Side-chain swaps in a nanobody against a death-on-curing family toxin

The target was a type II toxin-antitoxin system death-on-curing family toxin from Pontimonas sp., possibly one domain of it: MTRFLDLEDALRQVKYLGFHVRDLGLLQGCLARPETTLFGEEAYSTLSHKAAALLHSVATSHPLIDGNKRTAWALLVTFLAMNDREVITSADEGLEFVLAVATNTLELDEIAQWLSDRLEVSPLH

The starting binder was a 124-residue nanobody: QVQLQESGGGLEQAGDSLRLSCAASGLTDFPIIMGWFRQAPGKEREFVAYIFLFVDGSYYTNSVKGRFTISRDNAKNTVYLQMNSLKPEDTAVYYCARLVLDLSEEVFEQKYYWGQGTQVTVSS

The predicted pose of the binder on its target:
């Protein structure tokens, strides 16, 4: 069963990072996006697709005044950790990826595939 | 750069309790998880427990479930391991670990930091 971030979780993280919410409803919508259903079926059926939806929504809809890319990544990493996964990437590759997501140069399936290729079971176990 | 300092180790008898502390300093980045690992002489380091810092959740290795409790005090940047009903097989050096997300200079990387360790010895 996938565990999802709620608004309180995200607000604590935004506050810790030192950023400010511009649109609270938009942030809540970003957090709900991975759970979207269409015609009674999940729109994002895999963990990687749910993670992709979360990352894309925060990075592109700008719910914060600033720090949307960094916050999108922090929320993504937390979401994956809550589901016993880590994304393994080099610093350069991760930055290039986040920039590509934020500029809408990747389709959602491409974002999900990038994540799927780099997901590992959390090494804390 | 994050630094971790464990304290509270010592010599105890089987059945007794002990509380370990891990204080974090030099905080620069976004922490995800803090936890405890242990290493007995001649054995590999093993996972004991971890706790999330911004969401609810704590997890334990099977051999300590019901005996050990991990908790946090975010105001003090400190995580605790309450160790009840100690057994001789709990004897080990206990290491604190912290998983952080490095966002400095737009570096999107997860890193682990480790403490120096504190000795726990349980005699029968």

In the starting complex, the nanobody's CDR1 and CDR2 loops lay against target helices bearing Gln13, Tyr16, Leu17, Val77 and Met82. CDR3 reached the target's Arg70, Trp73 and Leu95 and a strand containing Glu86, while framework residues met Leu124 in its tail. Numbering is sequential along each chain, not by an antibody scheme.

All structures and outcomes were computed, so a predicted score, not an experiment, settled each comparison. Every swap was made in the binder, and each mutant was compared with the parent sequence, the best design up to that point.

1. Gln110Arg altered a CDR3 glutamine that packed against target Val77 and Glu86 and hydrogen-bonded to the backbone of Val87. Predicted binding was about the same, and the parent sequence stayed. Arginine formed a salt bridge with Glu86 but gave up the other two partners, plausibly an even trade.

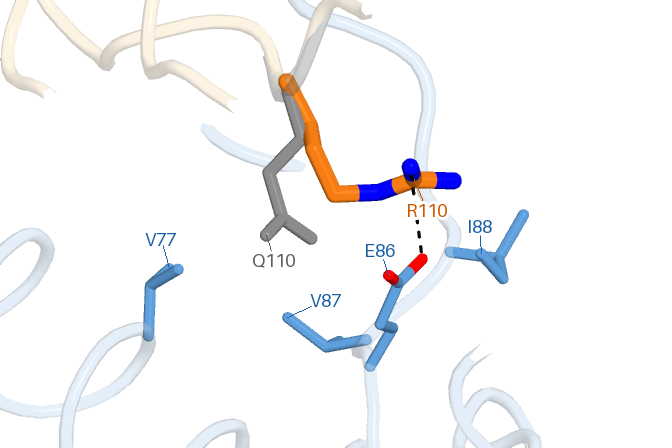
Gln110Arg near Val77, Glu86 and Val87, with the old side chain gray, the new one orange and target residues blue. These views use one predicted model apiece and draw its polar contacts as dashes; a bond that most other predictions lack is treated as absent in the text.

2. Phe54Val shrank a CDR2 residue lying against target Arg12, Gln13 and Tyr16, with a backbone hydrogen bond to Arg12. The modelled interaction hardly changed, and the swap was not kept. Valine touched all three residues. This and two other backbone hydrogen bonds disappeared, perhaps offset by new CDR2 packing on target Thr78.

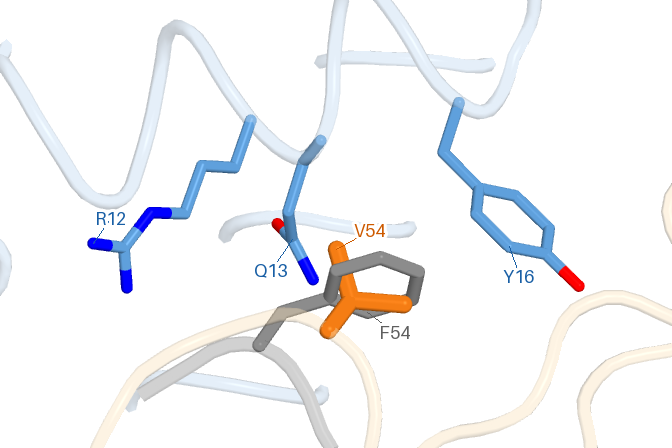
Phe54Val beside target Arg12, Gln13 and Tyr16.

3. Gly57Phe and Leu103Phe were made together. Gly57 in CDR2 had only grazed target Arg3, and Leu103 in CDR3 had packed against Arg70. The mutant was predicted to bind more tightly and became the parent sequence. Phe57 now rested on Arg3, and Phe103 spanned target Leu17 and Arg70. Aromatic rings lie well along arginine side chains, and the added packing probably outweighed the hydrogen bonds lost elsewhere, although neither swap can be credited alone.

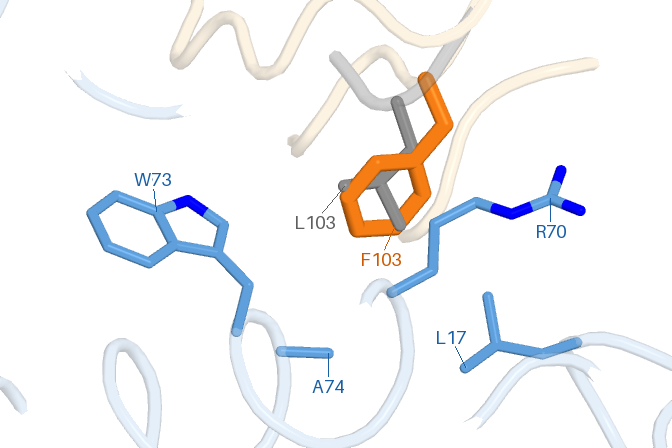
Leu103Phe among target Leu17, Arg70, Trp73 and Ala74.

4. Val55Ile was paired with Phe108Leu. Val55 in CDR2 had touched target Asp9 and Met82, while Phe108 in CDR3 had nestled among Arg70, Trp73, Leu95 and Val98. The modelled interaction got weaker, and both swaps were dropped. Ile55 exchanged Met82 for Thr78, and Leu108 retained only Trp73. Underfilling that largely hydrophobic pocket seemed the likelier cause, but was not tested separately.

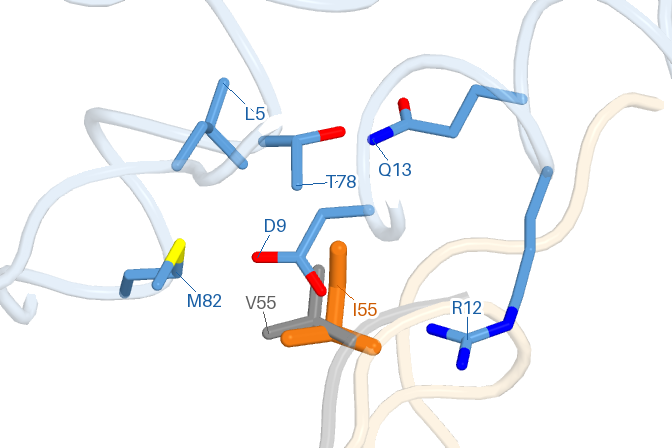
Val55Ile near target Asp9, Thr78 and Met82.

5. Phe30Asn replaced a CDR1 ring that contacted target Gln13, Tyr16, Leu17 and Ala74. The mutant was inferior by the score and was discarded. Asparagine reached only Leu17, and binder Ile32 lost target Val77. A short, polar side chain was probably a poor filler for this mostly nonpolar recess.

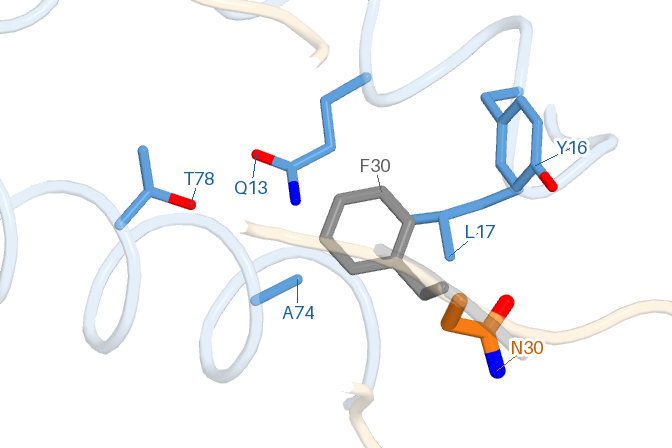
Phe30Asn with target Gln13, Tyr16, Leu17 and Ala74.

6. Phe30Leu put an aliphatic side chain in place of the same ring. It scored about level with the parent sequence, which was retained. Leucine lost target Gln13 but held Tyr16, Leu17 and Ala74, although binder Ile32 again left target Val77. Aromaticity therefore appeared dispensable here.

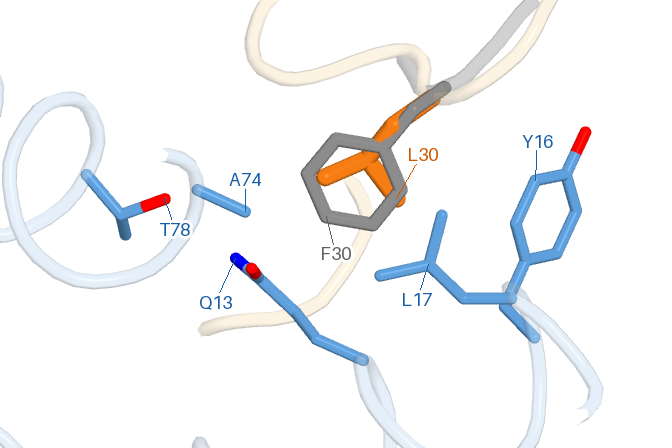
Phe30Leu with target Gln13, Tyr16, Leu17 and Ala74.

7. Phe103Trp enlarged the CDR3 ring lying on target Leu17 and Arg70. The mutant was predicted to bind more weakly and was set aside. Tryptophan touched the same two residues, so the contacts did not explain the decline.

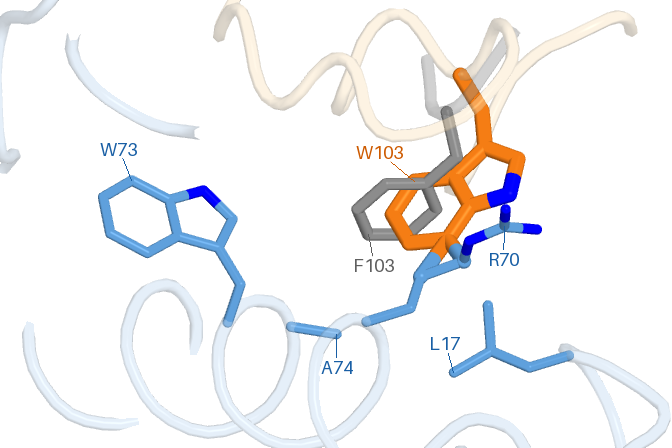
Phe103Trp beside target Leu17, Arg70 and Trp73.

8. Ile33Lys introduced a charge in CDR1, where isoleucine had packed against target Leu124. The modelled interaction got stronger, and this mutant became the parent sequence. Lysine merely brushed target Glu86 and Ser122, and binder Tyr50 and Phe52 each lost some packing. Attraction to the acidic Glu86 may have helped, but no firm new contact accounted for the gain.

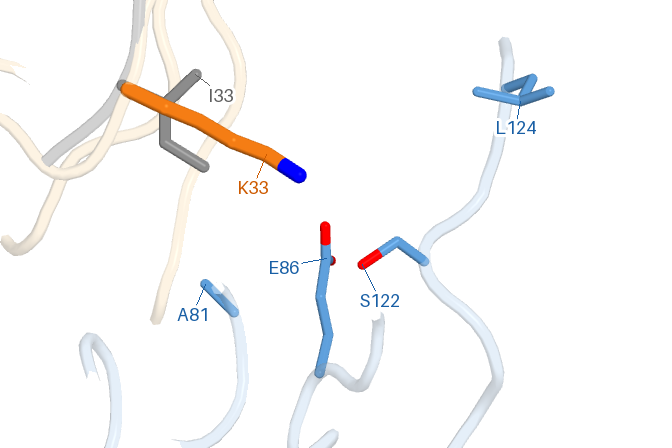
Ile33Lys near target Glu86, Ser122 and Leu124.

9. Phe30Val returned to the ring set among target Gln13, Tyr16, Leu17 and Ala74. Predicted binding weakened, so phenylalanine stayed. Valine kept Tyr16 and Leu17 but, unlike leucine, missed Ala74, suggesting that it was too short for the recess.

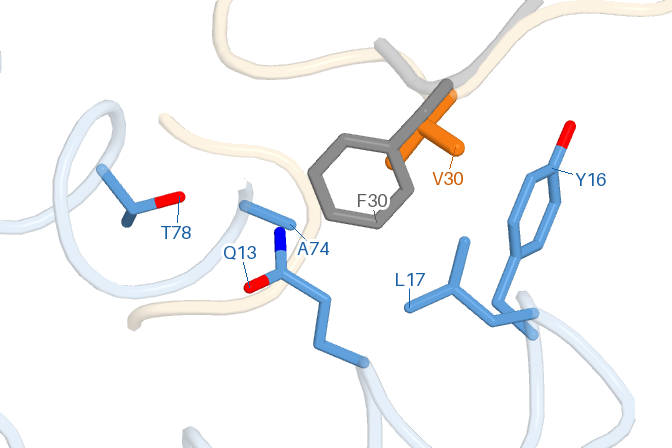
Phe30Val with target Gln13, Tyr16, Leu17 and Ala74.

10. Phe30Ile placed an isomer of leucine in that recess. The mutant was far inferior by the score and was rejected. Isoleucine touched only target Leu17, and new packing of binder Tyr112 and Trp114 on target Leu124 did not compensate. Since leucine had been tolerated, shape probably mattered: isoleucine, like valine, branches next to the backbone, which may have hindered its fit.

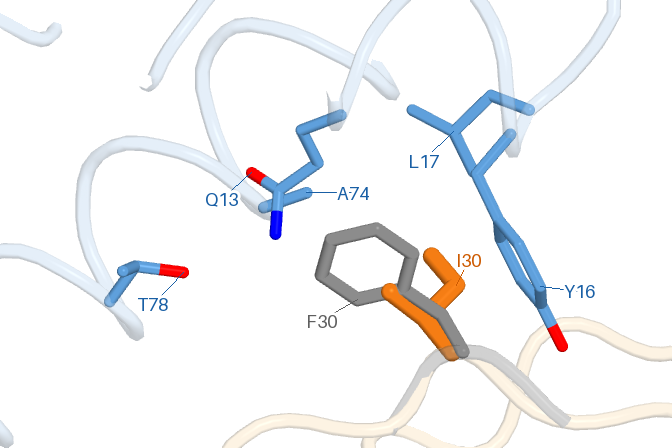
Phe30Ile with target Gln13, Tyr16, Leu17 and Ala74.

11. Glu109His changed a CDR3 residue in only glancing contact with target Thr89 and Ala91. The modelled interaction was essentially unaltered, and the parent sequence stood. Histidine found no lasting partner, as might be expected at the edge of the interface.

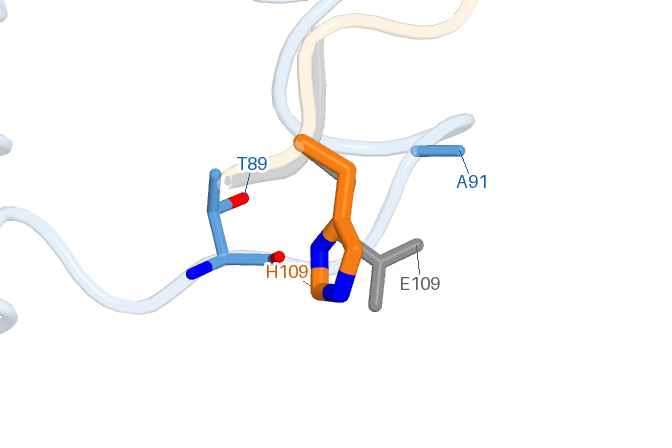
Glu109His near target Thr89 and Ala91.

12. Phe52Ser and Phe108Leu replaced two rings at once. Phe52 in CDR2 had covered target Ala81 and Met82. Phe108 had contacted Arg70, Trp73, Gly94, Leu95 and Val98, with a backbone hydrogen bond to Trp73. The mutant was predicted to bind far more weakly and was dropped. It could not be placed reliably on the target, so its contacts were unknown. Losing hydrophobic bulk in two loops was a plausible cause.

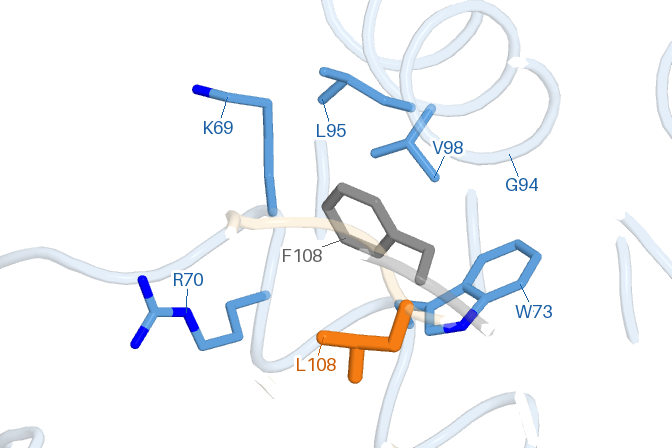
Phe108Leu with target Arg70, Trp73, Leu95 and Val98.

13. Ser58Thr accompanied Leu99Arg. Ser58 in CDR2 had no regular partner, and Leu99 in CDR3 had just skimmed target Glu86. The mutant was superior by the score and became the parent sequence. Thr58 remained out of contact, whereas Arg99 packed against Glu86 and formed a salt bridge. Elsewhere in CDR3, Phe103 gained target Trp73 as Leu101 lost it, Val107 gained target Asp92, and Phe108 made a backbone-to-backbone hydrogen bond with target Ala91. The charge pair was the likeliest source of the gain, though it was not isolated.

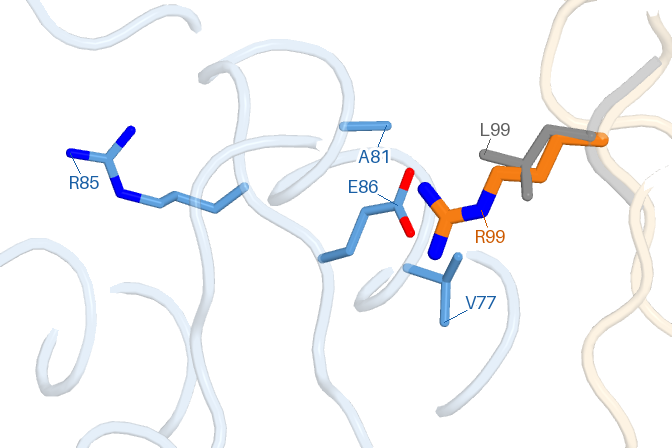
Leu99Arg near target Ala81, Arg85 and Glu86.

14. Phe30Asn was tried again, now with Tyr50Trp. Phe30 still filled its recess, while Tyr50 in CDR2 lay only loosely near target Leu124. The modelled interaction got much weaker, and neither swap was kept. Asn30 again held only target Leu17, Trp50 remained marginal, and CDR3 lost its recent contact with target Asp92 and hydrogen bond to Ala91. Asparagine had already hurt by itself, but the share due to tryptophan was unknown.

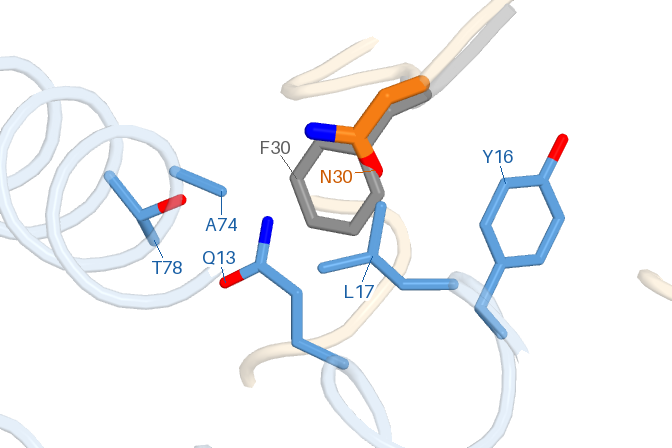
Phe30Asn with target Gln13, Tyr16, Leu17 and Ala74.

15. Ile32Tyr enlarged a CDR1 residue resting on target Val77. The mutant was predicted to bind more weakly, leaving the parent sequence in place. Tyrosine added target Ala81, and binder Lys33 gained a salt bridge with target Glu86. However, binder Phe103 left target Trp73, and the Asp92 contact and Ala91 hydrogen bond vanished. The bulkier ring may have unsettled CDR3.

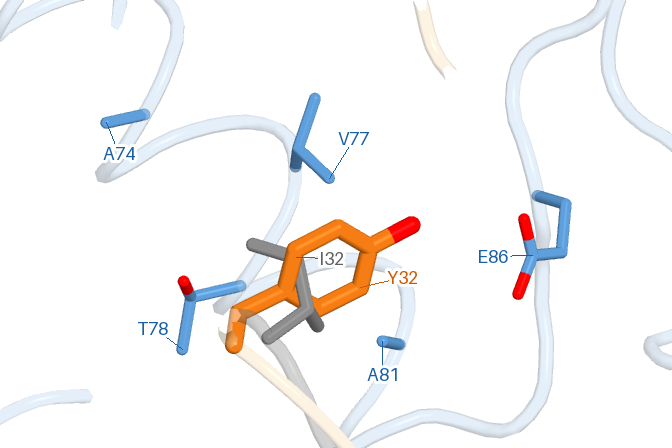
Ile32Tyr near target Val77, Ala81 and Glu86.

16. Phe57Arg replaced the CDR2 ring that lay on target Arg3 and Met82. The mutant scored far below the parent sequence and was discarded. Arginine kept both partners and hydrogen-bonded to the Met82 backbone, but brought its positive charge close to Arg3. Repulsion probably outweighed the new bond, and CDR3 again lost the Asp92 contact and Ala91 hydrogen bond.

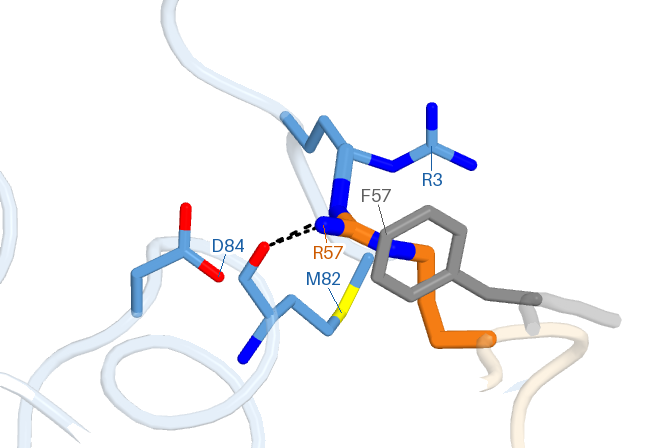
Phe57Arg beside target Arg3, Met82 and Asp84.

17. Val55Arg and Phe103Asp put charges where Val55 had touched target Asp9 and Met82, and Phe103 had touched Leu17, Arg70 and Trp73. Predicted binding fell sharply, and the pair was rejected. No dependable arrangement of the complex emerged. Although each new charge had an opposite one nearby on the target, these positions probably depended on nonpolar packing, and either swap could have been responsible.

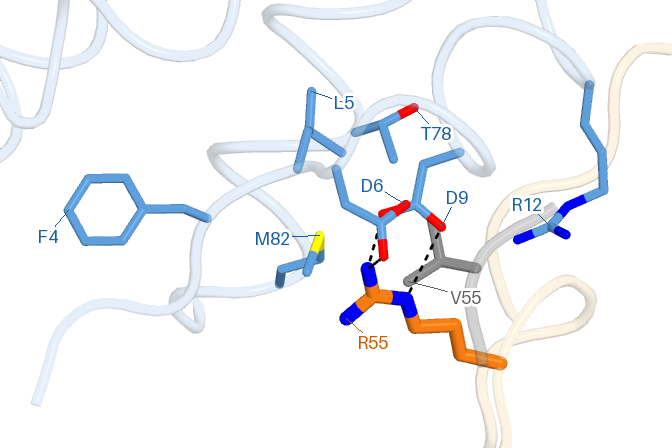
Val55Arg near target Asp9, Arg12 and Met82.

18. Asp56Asn was combined with Leu101Tyr. Asp56 in CDR2 had lightly touched target Asp9 and Arg12, and Leu101 in CDR3 had packed against Ala74 and Val77. The modelled interaction became much weaker, and the parent sequence was kept. Asn56 stayed peripheral. Tyr101 lost Ala74 and hydrogen-bonded to the backbone of target Val87, while CDR3 gave up contacts with Ala91 and Asp92. The tyrosine may have displaced the loop, though its effect was not separated from that of Asn56.

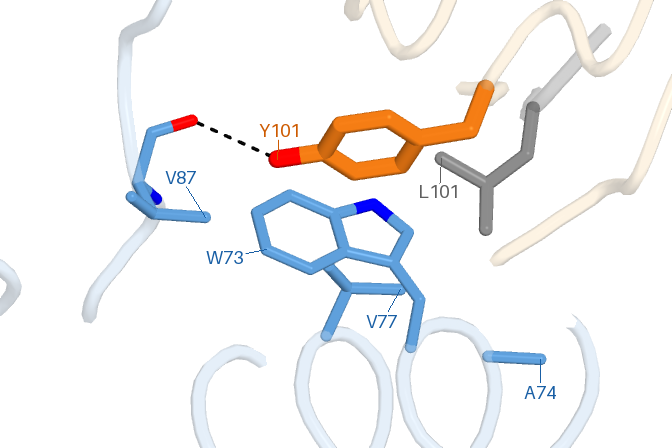
Leu101Tyr among target Trp73, Ala74, Val77 and Val87.

The best design was mutant 13, which carried Ile33Lys, Gly57Phe, Ser58Thr, Leu99Arg and Leu103Phe. It was far superior to the starting nanobody by the score, and its interface was predicted with confidence.

Its sequence was: QVQLQESGGGLEQAGDSLRLSCAASGLTDFPIKMGWFRQAPGKEREFVAYIFLFVDFTYYTNSVKGRFTISRDNAKNTVYLQMNSLKPEDTAVYYCARRVLDFSEEVFEQKYYWGQGTQVTVSS

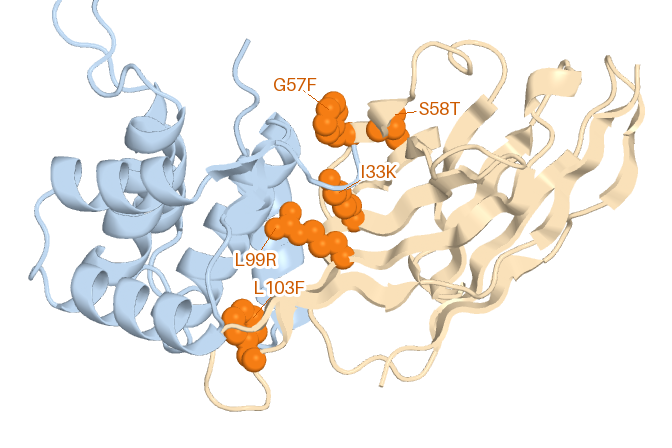
The final complex, with the target pale blue, the binder pale orange and side chains that differ from the start shown as orange spheres.

Against this target, the predictions favored well-fitted hydrophobic side chains across the helices. Binder position 30 needed phenylalanine or leucine to reach target Tyr16, Leu17 and Ala74. The best design also set Phe103 against target Leu17, Arg70 and Trp73, Phe108 against Trp73, Leu95 and Val98, Phe52 against Ala81 and Met82, and Phe57 against Arg3. Smaller aliphatic residues at binder positions 32 and 101 covered target Val77, and Val55 met Met82.

Positive charge was favored near target Glu86, supplied by binder Lys33 and Arg99, although extra salt bridges from positions 33 and 110 came with no net gain. Binder Gln110 and Phe108 hydrogen-bonded to the target backbone at Val87 and Ala91, and positions 54 and 109 each tolerated a swap.

The predictions argued against asparagine, valine or isoleucine at binder position 30, tyrosine at 32, tryptophan at 103 and arginine beside target Arg3. On the less certain evidence of paired swaps, they also disfavored shrinking Phe52 or Phe108, enlarging Leu101, and placing charges at 55 or 103.